# Antibody Fv variants against a BolA family transcriptional regulator

The target was a BolA family transcriptional regulator from Gammaproteobacteria.

Target sequence: MVTKEQIKAWIENGLTGALVEVAGDDGAHFFAKVSFSGFNGKSRIQQHQMVYNVLGEKVGQEIHALSLSTHIA

Starting Fv sequence: VH: EVQLVESGGGLVQPGRSLRLSCTASGFTFSFFAMSWVRQAPGKGLEWVAEIEPEAFSSHTEYAESVKGRFTISRDDSKSIVYLQMNSLRTEDTALYYCTRGPEYTLIKGGVIPEGLYVWGKGTTVTVSS VL: DIQMTQSPSSVSASVGDRVTITCRASQSNVTDLNWYQQKPGKAPKLLIYAADNLESGVPSRFSGSGSGTDFTLTISSLQPEDFASYFCQQDYILPYTFGGGTKVEME

Structure prediction before any mutation:
């Protein structure tokens, strides 16, 4: 069962310097806030794609679904 | 079906207060930032305030024109967002919309938009002597 | 704050005309530019997000283009239901800001 701490660690590991907060208590549905300077100059869709790329196959396996809010740091 | 229903508008004198409410249904309210946007009669749209989910400390932002006078708040357990409007001025006269901010969800196969901006029908505030 | 300058403020057009509306951002690298349609007495309806993405259910005669500072909404062949006001909005950086609007009215 995936935890919000694991999701946070995965995103921070792949986006060095990002500030990540994760919420969700059911082990299946999570939402996260990701602030990252590397989002500068990218659309929200592109920012979300960057996080998706970091998580890879974990989305749809360990992570059922992740609602995501991205912010330029 | 996603719905936002605003209430609490009315006619008030300058210097008085009003509290607007927006009741949300049909989505997981606690996952979304919520906003107020207003439109003065015959004018364009002006973003007023935004509040983040309670899980992210309910962080707020305000337009400069309302900062210090308006307070946005939320109760995620009831799926309600509020706008407390103090020291009202005639230039605050507008139709006030509650809006849900955009959200993208990561699922197997990619990134999907869950619905970008969702708007209520608005509630009218008139500030007049 | 990012100011959005929209032009023209109004346009008179006939059914079947090509209509072009522009927005200019006061700062470069605006990547999240939305277009809305608003009919009298109604809330705005999202047409285009992130400059060129068509919202679900919006007819393909609507298209968006542009990047950075200059953005365009095009209606390729105006229909009777398209007589309305149109607004751009940047939601890239707070405070989110709207253009002044363009009223598309029957000639």
């Amino acid at each position: 069962m995936v935890t919000k701490e694991q999701i946070k660690a995965w995103i921070e590991n792949g986006l060095t310097g990002a500030l990540v907060e994760v919420a969700g208590d059911d082990g299946a549905h999570f939402f996260a806030k990701v602030s990252f300077s590397g989002f500068n100059g990218k659309s929200r869709i592109q920012q979300h794609q960057m996080v998706y790329n970091v998580l890879g196959e974990k989305v749809g396996q360990e992570i059922h679904a992740l609602s995501l809010s991205t912010h330029i740091a | 079906e996603v719905q936002l229903v605003e209430s609490g508008g009315g006619l008030v004198q300058p210097g008085r207060s009003l509290r607007l409410s927006c009741t949300a249904s049909g989505f997981t309210f606690s996952f979304f930032a919520m906003s107020w946007v207003r439109q003065a009669p015959g004018k364009g749209l002006e973003w007023v305030a935004e509040i983040e989910p309670e899980a992210f400390s309910s962080h707020t932002e305000y337009a400069e024109s309302v900062k210090g006078r308006f307070t946005i708040s939320r109760d995620d357990s009831k799926s309600i967002v509020y706008l407390q409007m103090n020291s009202l001025r005639t230039e605050d006269t507008a139709l006030y919309y509650c809006t849900r901010g955009p959200e993208y969800t990561l699922i197997k196969g990619g990134v999907i938009p869950e619905g970008l901006y969702v708007w209520g029908k608005g509630t009218t505030v008139t500030v007049s002597s | 704050d990012i100011q959005m300058t929209q032009s023209p403020s109004s346009v008179s057009a006939s059914v079947g005309d090509r209509v072009t509306i522009t927005c200019r951002a006061s700062q470069s690298n605006v990547t999240d530019l939305n277009w809305y349609q608003q009919k009298p007495g109604k809330a705005p309806k999202l047409l285009i997000y992130a400059a060129d993405n068509l919202e679900s259910g919006v007819p393909s005669r609507f298209s968006g283009s542009g990047s950075g500072t200059d953005f365009t909404l095009t209606i390729s062949s105006l229909q009777p239901e398209d007589f309305a006001s149109y607004f751009c909005q940047q939601d890239y950086i707070l405070p989110y800001t709207f253009g002044g609007g363009t009223k598309v009215e029957m000639e």

All structures were computer models, and all effects on binding were predicted from them rather than measured.

## Heavy-chain loops on the target strands

Should H:Glu52 to Asp be adopted, the model predicted, the target would be held about equally tightly (H: and L: mark the binder's heavy and light chains, each numbered sequentially; target residues have no prefix). In CDR-H2, the shorter acid kept the salt bridge to Lys33 but no longer packed against it. The starting design was retained.

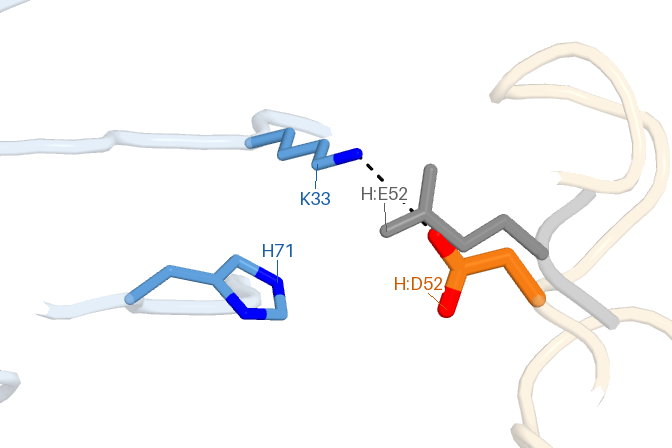
H:Glu52 to Asp near Lys33 and His71, with the old side chain gray, the new one orange and target residues blue. Only one of the repeated predictions is pictured each time, with dashes for its possible hydrogen bonds; a bond that most other predictions lack is treated as absent in the text.

The modeled complex suggested that H:Ser30 to Thr with H:Thr105 to Val loosened binding. Before and after, the CDR-H1 residue only grazed Phe31, and the CDR-H3 residue the Ala65–Ser67 strand. H:Ile107 gained packing on Ala65 while H:Pro53 left Phe31, shifts that did not clearly explain the result. Neither change was kept.

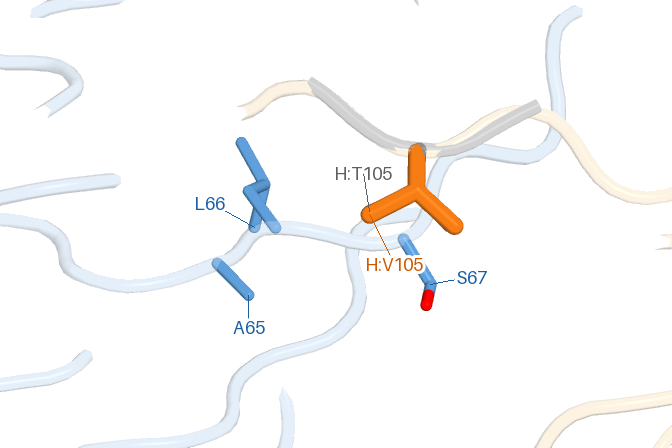
H:Thr105 to Val beside target Ala65, Leu66 and Ser67.

## The CDR-H3 tip and target Tyr52

When H:Ile107 to Leu and H:Gly110 to Tyr were introduced, predicted binding was greatly weakened, and the pair was dropped. H:Ile107 had made only glancing contacts, whereas the H:Gly110 backbone had hydrogen-bonded to Tyr52. The variant could not be placed reliably on the target. Glycine permits turns that other residues resist, so the loop may have needed it here.

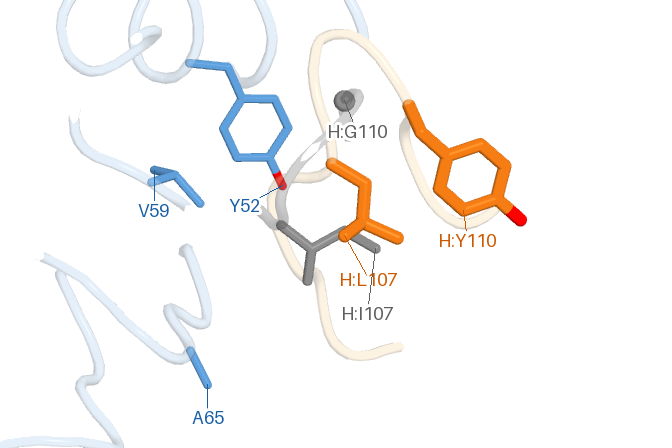
H:Ile107 to Leu and H:Gly110 to Tyr, with target Tyr52, Val59 and Ala65.

The variant combining H:Leu106 to Phe and L:Asp32 to Pro was predicted to bind far more loosely and was set aside. H:Leu106 had rested against Val51, Tyr52, Leu66 and Leu68 while pairing its backbone with Leu66. In CDR-L1, L:Asp32 had hydrogen-bonded to the Arg44 backbone. No dependable pose emerged, but the ring may have crowded the hydrophobic patch, and proline lacks the carboxylate of aspartate.

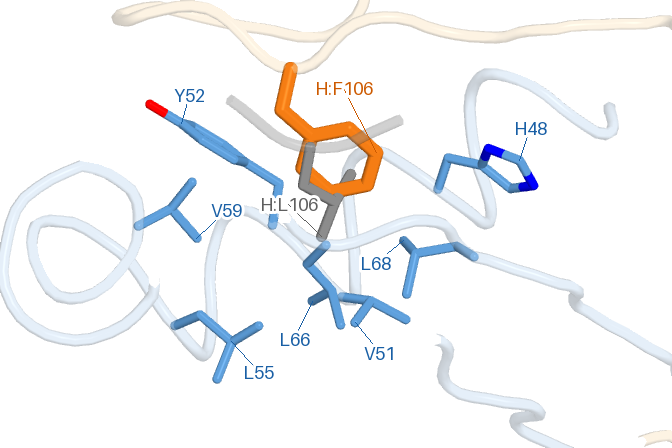
H:Leu106 to Phe among target Val51, Tyr52, Leu66 and Leu68.

Were H:Gly110 to Leu and L:Tyr92 to Gln adopted, the expected hold on the target would be much weaker. In CDR-L3, L:Tyr92 had hydrogen-bonded to Asn40 and the Gly41 backbone and lain against Ile72. The binding geometry was again uncertain, consistent with a need for H:Gly110, although that change was not isolated. Both original residues stayed.

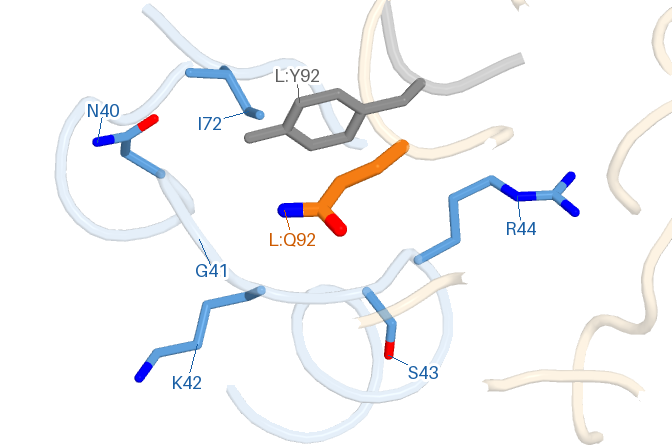
L:Tyr92 to Gln near target Asn40, Gly41, Arg44 and Ile72.

Modeling suggested that H:Phe56 to Arg with H:Gly109 to Met loosened binding relative to the best design so far, which was retained. In CDR-H2, the phenyl ring had covered Glu21, Ala23, Phe31, Ala32 and Lys33. Arginine packed only on Phe31 and hydrogen-bonded to the Ala32 backbone, and the H:Glu52 salt bridge disappeared. H:Met109 lost the glycine's backbone bond to Tyr52, so either site could have contributed.

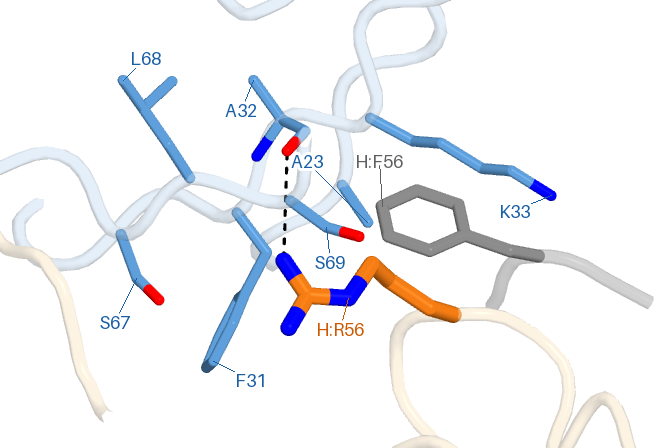
H:Phe56 to Arg with target Ala23, Phe31, Ala32 and Lys33.

## CDR-H3 and CDR-L3 at Ser67 and Arg44

When H:Glu103 to Lys was introduced into CDR-H3, predicted binding improved. Lysine still packed on Ser67 but gave up the hydrogen bond to it, which H:Glu114 now supplied. That exchange did not by itself explain the gain, and the charge reversal may have suited the wider surroundings. This variant became the best design so far.

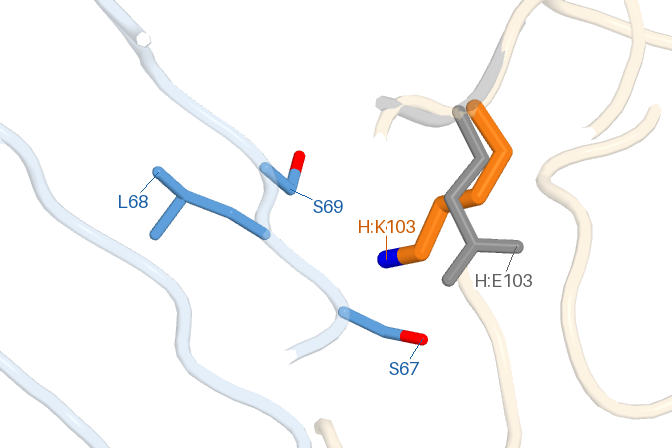
H:Glu103 to Lys beside target Ser67, Leu68 and Ser69.

The variant carrying H:Leu106 to Met and L:Asp91 to Tyr was computed to bind far more loosely and was not kept. Methionine reached Val59 but lost Leu68 and the backbone pairing with Leu66. L:Tyr91 lost the aspartate's backbone bond to Arg44, although L:Tyr96 gained a hydrogen bond to that residue. Disturbing backbone bonds on both chains plausibly accounted for the large effect.

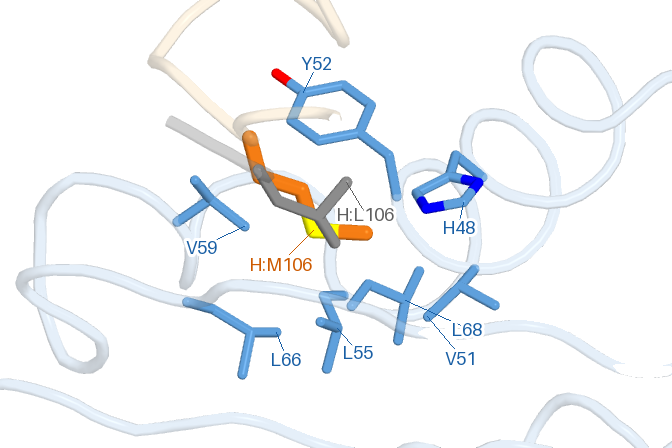
H:Leu106 to Met among target Val51, Tyr52, Val59, Leu66 and Leu68.

Should H:Gly109 to Ala and L:Tyr92 to His be adopted, the model indicated, the target would be held about as tightly. The backbone bonds from H:Gly109 and H:Gly110 to Tyr52 gave way to one from H:Lys108, and H:Val111 settled against that tyrosine. Histidine only brushed Lys42, Arg44 and Ile72. The new CDR-H3 contacts may have offset the losses, and the pair was not carried forward.

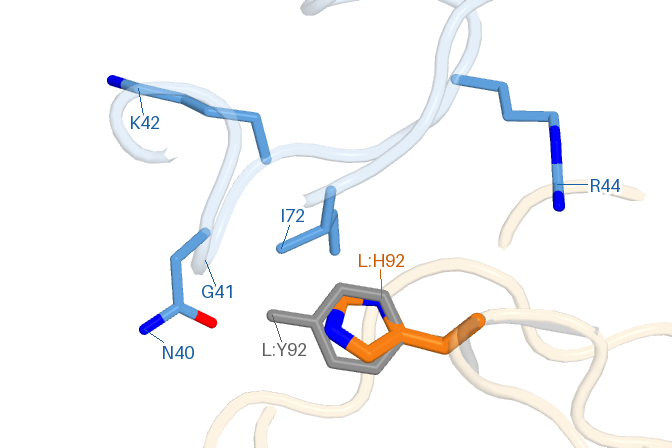
L:Tyr92 to His near target Gly41, Lys42, Arg44 and Ile72.

## CDR-H2 at Lys33 and Glu21

The modeled complex suggested that H:Glu52 to Arg loosened binding. The salt bridge was replaced by a positive charge close to Lys33, and H:Phe56 shifted from Glu21 toward Ser69. Arginine packed against and hydrogen-bonded to His71, but this apparently did not compensate for the repulsion. Glutamate was retained.

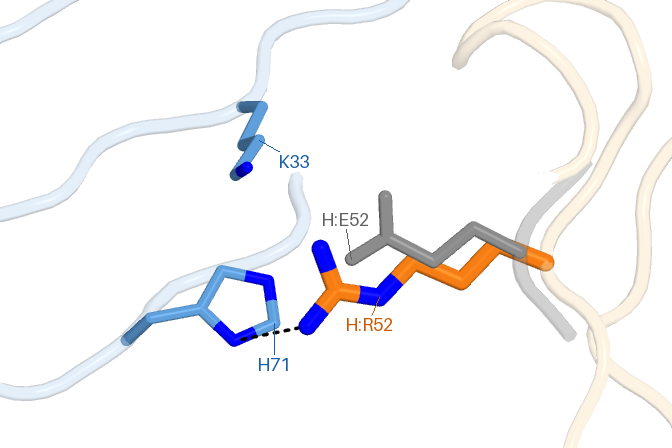
H:Glu52 to Arg near target Lys33 and His71.

When H:Phe56 to Glu was introduced, computed binding weakened. Glutamate formed a salt bridge with Lys8 but lay near the like-charged Glu21, which H:Ala55 and H:Ser57 now also contacted. Packing across Phe31, Ala32 and Lys33 was lost. As with arginine, a flexible charged side chain seemed a poor substitute for a flat ring on these strands, and phenylalanine stayed.

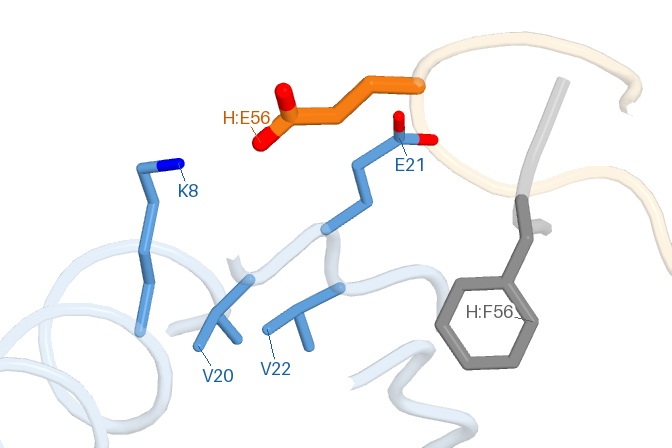
H:Phe56 to Glu near target Lys8 and Glu21, with the old binder superimposed on the new pose.

The variant pairing H:Glu52 to Asp with H:Leu106 to Ile was predicted to bind more loosely and was dropped. Aspartate preserved the Lys33 salt bridge. Isoleucine kept the leucine's contacts and added Val59, but H:Gly110 lost its bond to Tyr52. Because aspartate alone had been neutral earlier, the β-branched isoleucine was the likelier cause, perhaps by altering the loop's shape.

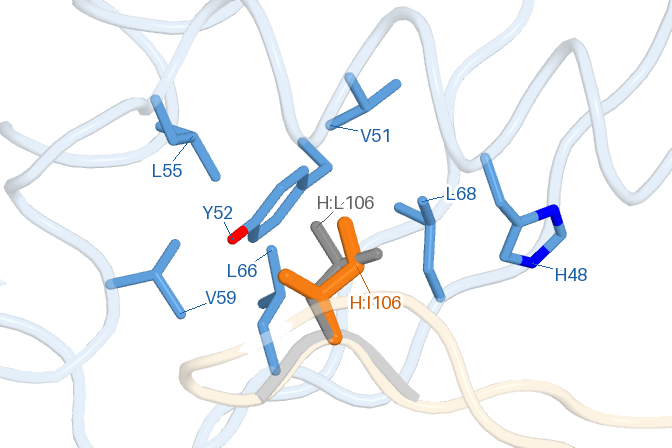
H:Leu106 to Ile among target Val51, Tyr52, Val59, Leu66 and Leu68.

## CDR-H3 and its flanking loops

Were H:Tyr104 to Trp and L:Thr31 to Asp adopted, the predicted hold would be essentially unchanged. In CDR-H3, tryptophan left Arg44 but kept packing on the helical Ile45 and His48, as well as backbone pairing with Leu68. In CDR-L1, aspartate lost the threonine's bonds to the Lys42 and Ser43 backbones, while L:Val30 came to rest on Gly41 and Lys42, possibly compensating. Neither change was taken forward from this variant.

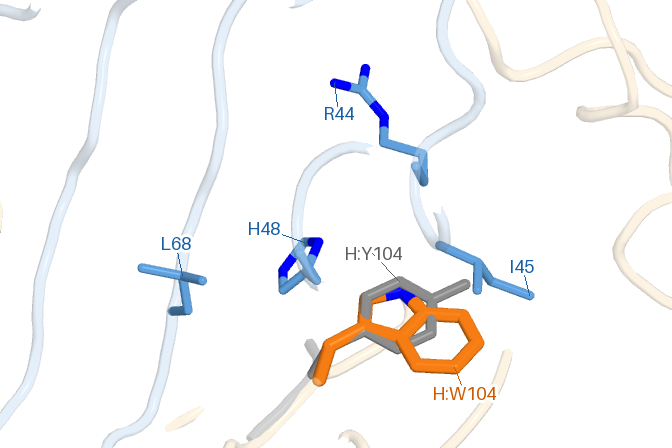
H:Tyr104 to Trp with target Arg44, Ile45, His48 and Leu68.

The model suggested that H:Phe31 to Asp with H:Pro53 to Leu tightened binding. In CDR-H1, aspartate still lay against target Phe31. In CDR-H2, leucine packed on the same ring, whereas proline had no persistent contact in this background. H:Thr105 replaced H:Glu114 in hydrogen-bonding to Ser67, and H:Gly110 lost its bond to Tyr52. Added hydrophobic packing may have helped, but the changes were not separated. Both entered the best design so far.

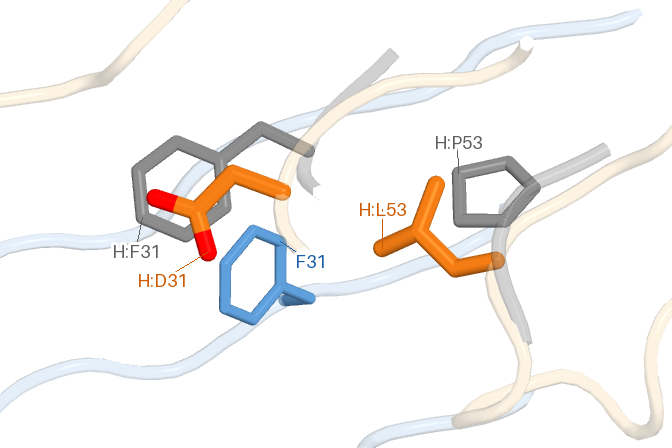
H:Phe31 to Asp and H:Pro53 to Leu around target Phe31.

When H:Leu106 to Gly and L:Tyr92 to His were introduced, predicted binding fell sharply, and the pair was discarded. Glycine made a backbone bond to Tyr52 but vacated the hydrophobic patch, and CDR-H3 lost its backbone pairing with Leu66 and Leu68. Histidine kept contact with Ile72 but not the Gly41 bond. Since histidine had been tolerated in an earlier pair, removing the leucine probably dominated.

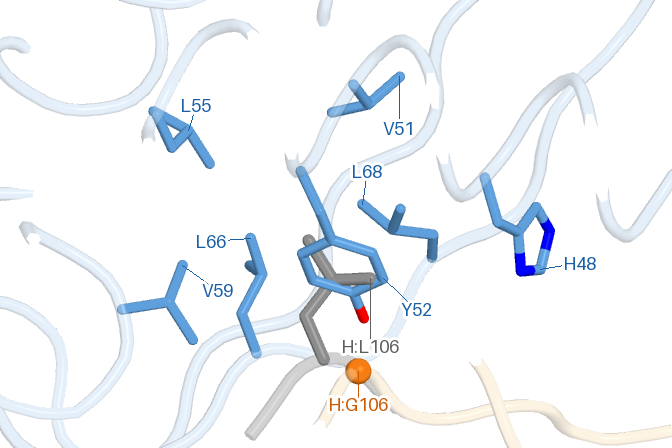
H:Leu106 to Gly among target Val51, Tyr52, Leu66 and Leu68.

The variant with H:Asp31 to Phe and H:Ile107 to Phe was computed to bind far more loosely and was not kept. The restored H:Phe31 still touched target Phe31, H:Phe107 packed on Ala65 where isoleucine had only skimmed the surface, and H:Lys103 gained a hydrogen bond to Ser67. These contacts did not explain the decline, which could have come from either change.

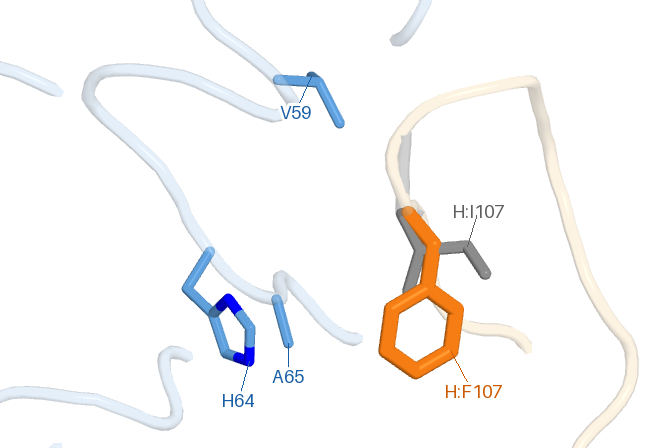
H:Ile107 to Phe near target Val59, His64 and Ala65.

Should H:Glu52 to Asp and L:Thr31 to Asp be adopted, the model predicted, the target would be held more tightly. In the best design so far, H:Glu52 only grazed Lys33, and aspartate restored the salt bridge. L:Asp31 eased away from Ser43 while L:Val30 packed along Gly41–Ser43, and H:Leu106 lost Val51. H:Asp52 may have mattered here because, unlike before, there was a bridge to regain, although its share was not isolated. Both changes were kept.

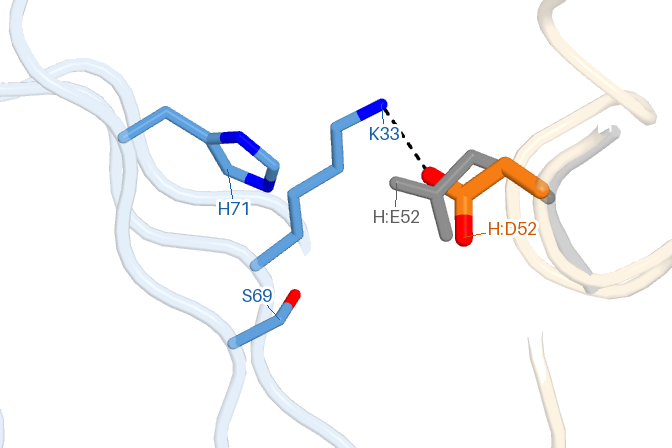
H:Glu52 to Asp near target Lys33, Ser69 and His71.

## The whole interface

The overall best design carried H:Phe31 to Asp, H:Glu52 to Asp, H:Pro53 to Leu, H:Glu103 to Lys and L:Thr31 to Asp. It was predicted to bind far better than the starting design, with a confidently modeled interface.

Final Fv sequence: VH: EVQLVESGGGLVQPGRSLRLSCTASGFTFSDFAMSWVRQAPGKGLEWVAEIDLEAFSSHTEYAESVKGRFTISRDDSKSIVYLQMNSLRTEDTALYYCTRGPKYTLIKGGVIPEGLYVWGKGTTVTVSS VL: DIQMTQSPSSVSASVGDRVTITCRASQSNVDDLNWYQQKPGKAPKLLIYAADNLESGVPSRFSGSGSGTDFTLTISSLQPEDFASYFCQQDYILPYTFGGGTKVEME

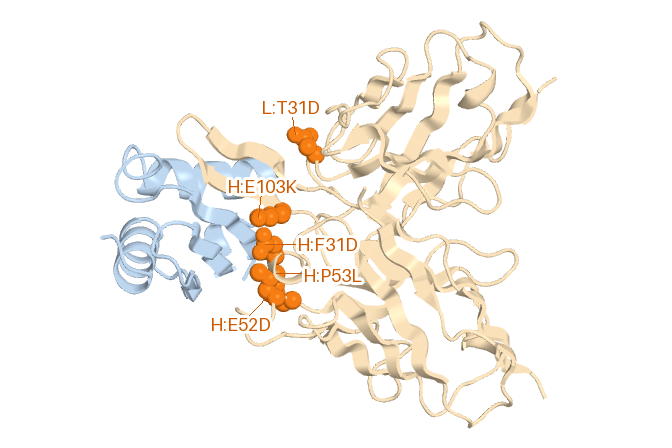
The final complex, with the target pale blue, the binder pale orange and side chains that differ from the start as orange spheres.

The predictions favored a CDR-H3 paired backbone to backbone with target Leu66 and Leu68, with an aromatic residue such as H:Tyr104 against His48 and H:Leu106 on the hydrophobic patch between helix and strand. Every variant replacing H:Leu106 or H:Gly110 fared worse, although each carried a second change. Beside Ser67, H:Lys103 was preferred to glutamate, the only gain traced to a single change.

On the strand surface, the models favored the ring of H:Phe56, an acid such as H:Asp52 facing Lys33, and H:Asp31 together with H:Leu53 around target Phe31. The light chain engaged Gly41–Arg44 through nonpolar packing by L:Val30 and hydrogen bonds from L:Asp32, L:Asp91 and L:Tyr92. The predictions argued against a positive charge facing Lys33, a charged replacement for H:Phe56, bulk in place of H:Gly110, and changes that broke the backbone pairing of CDR-H3.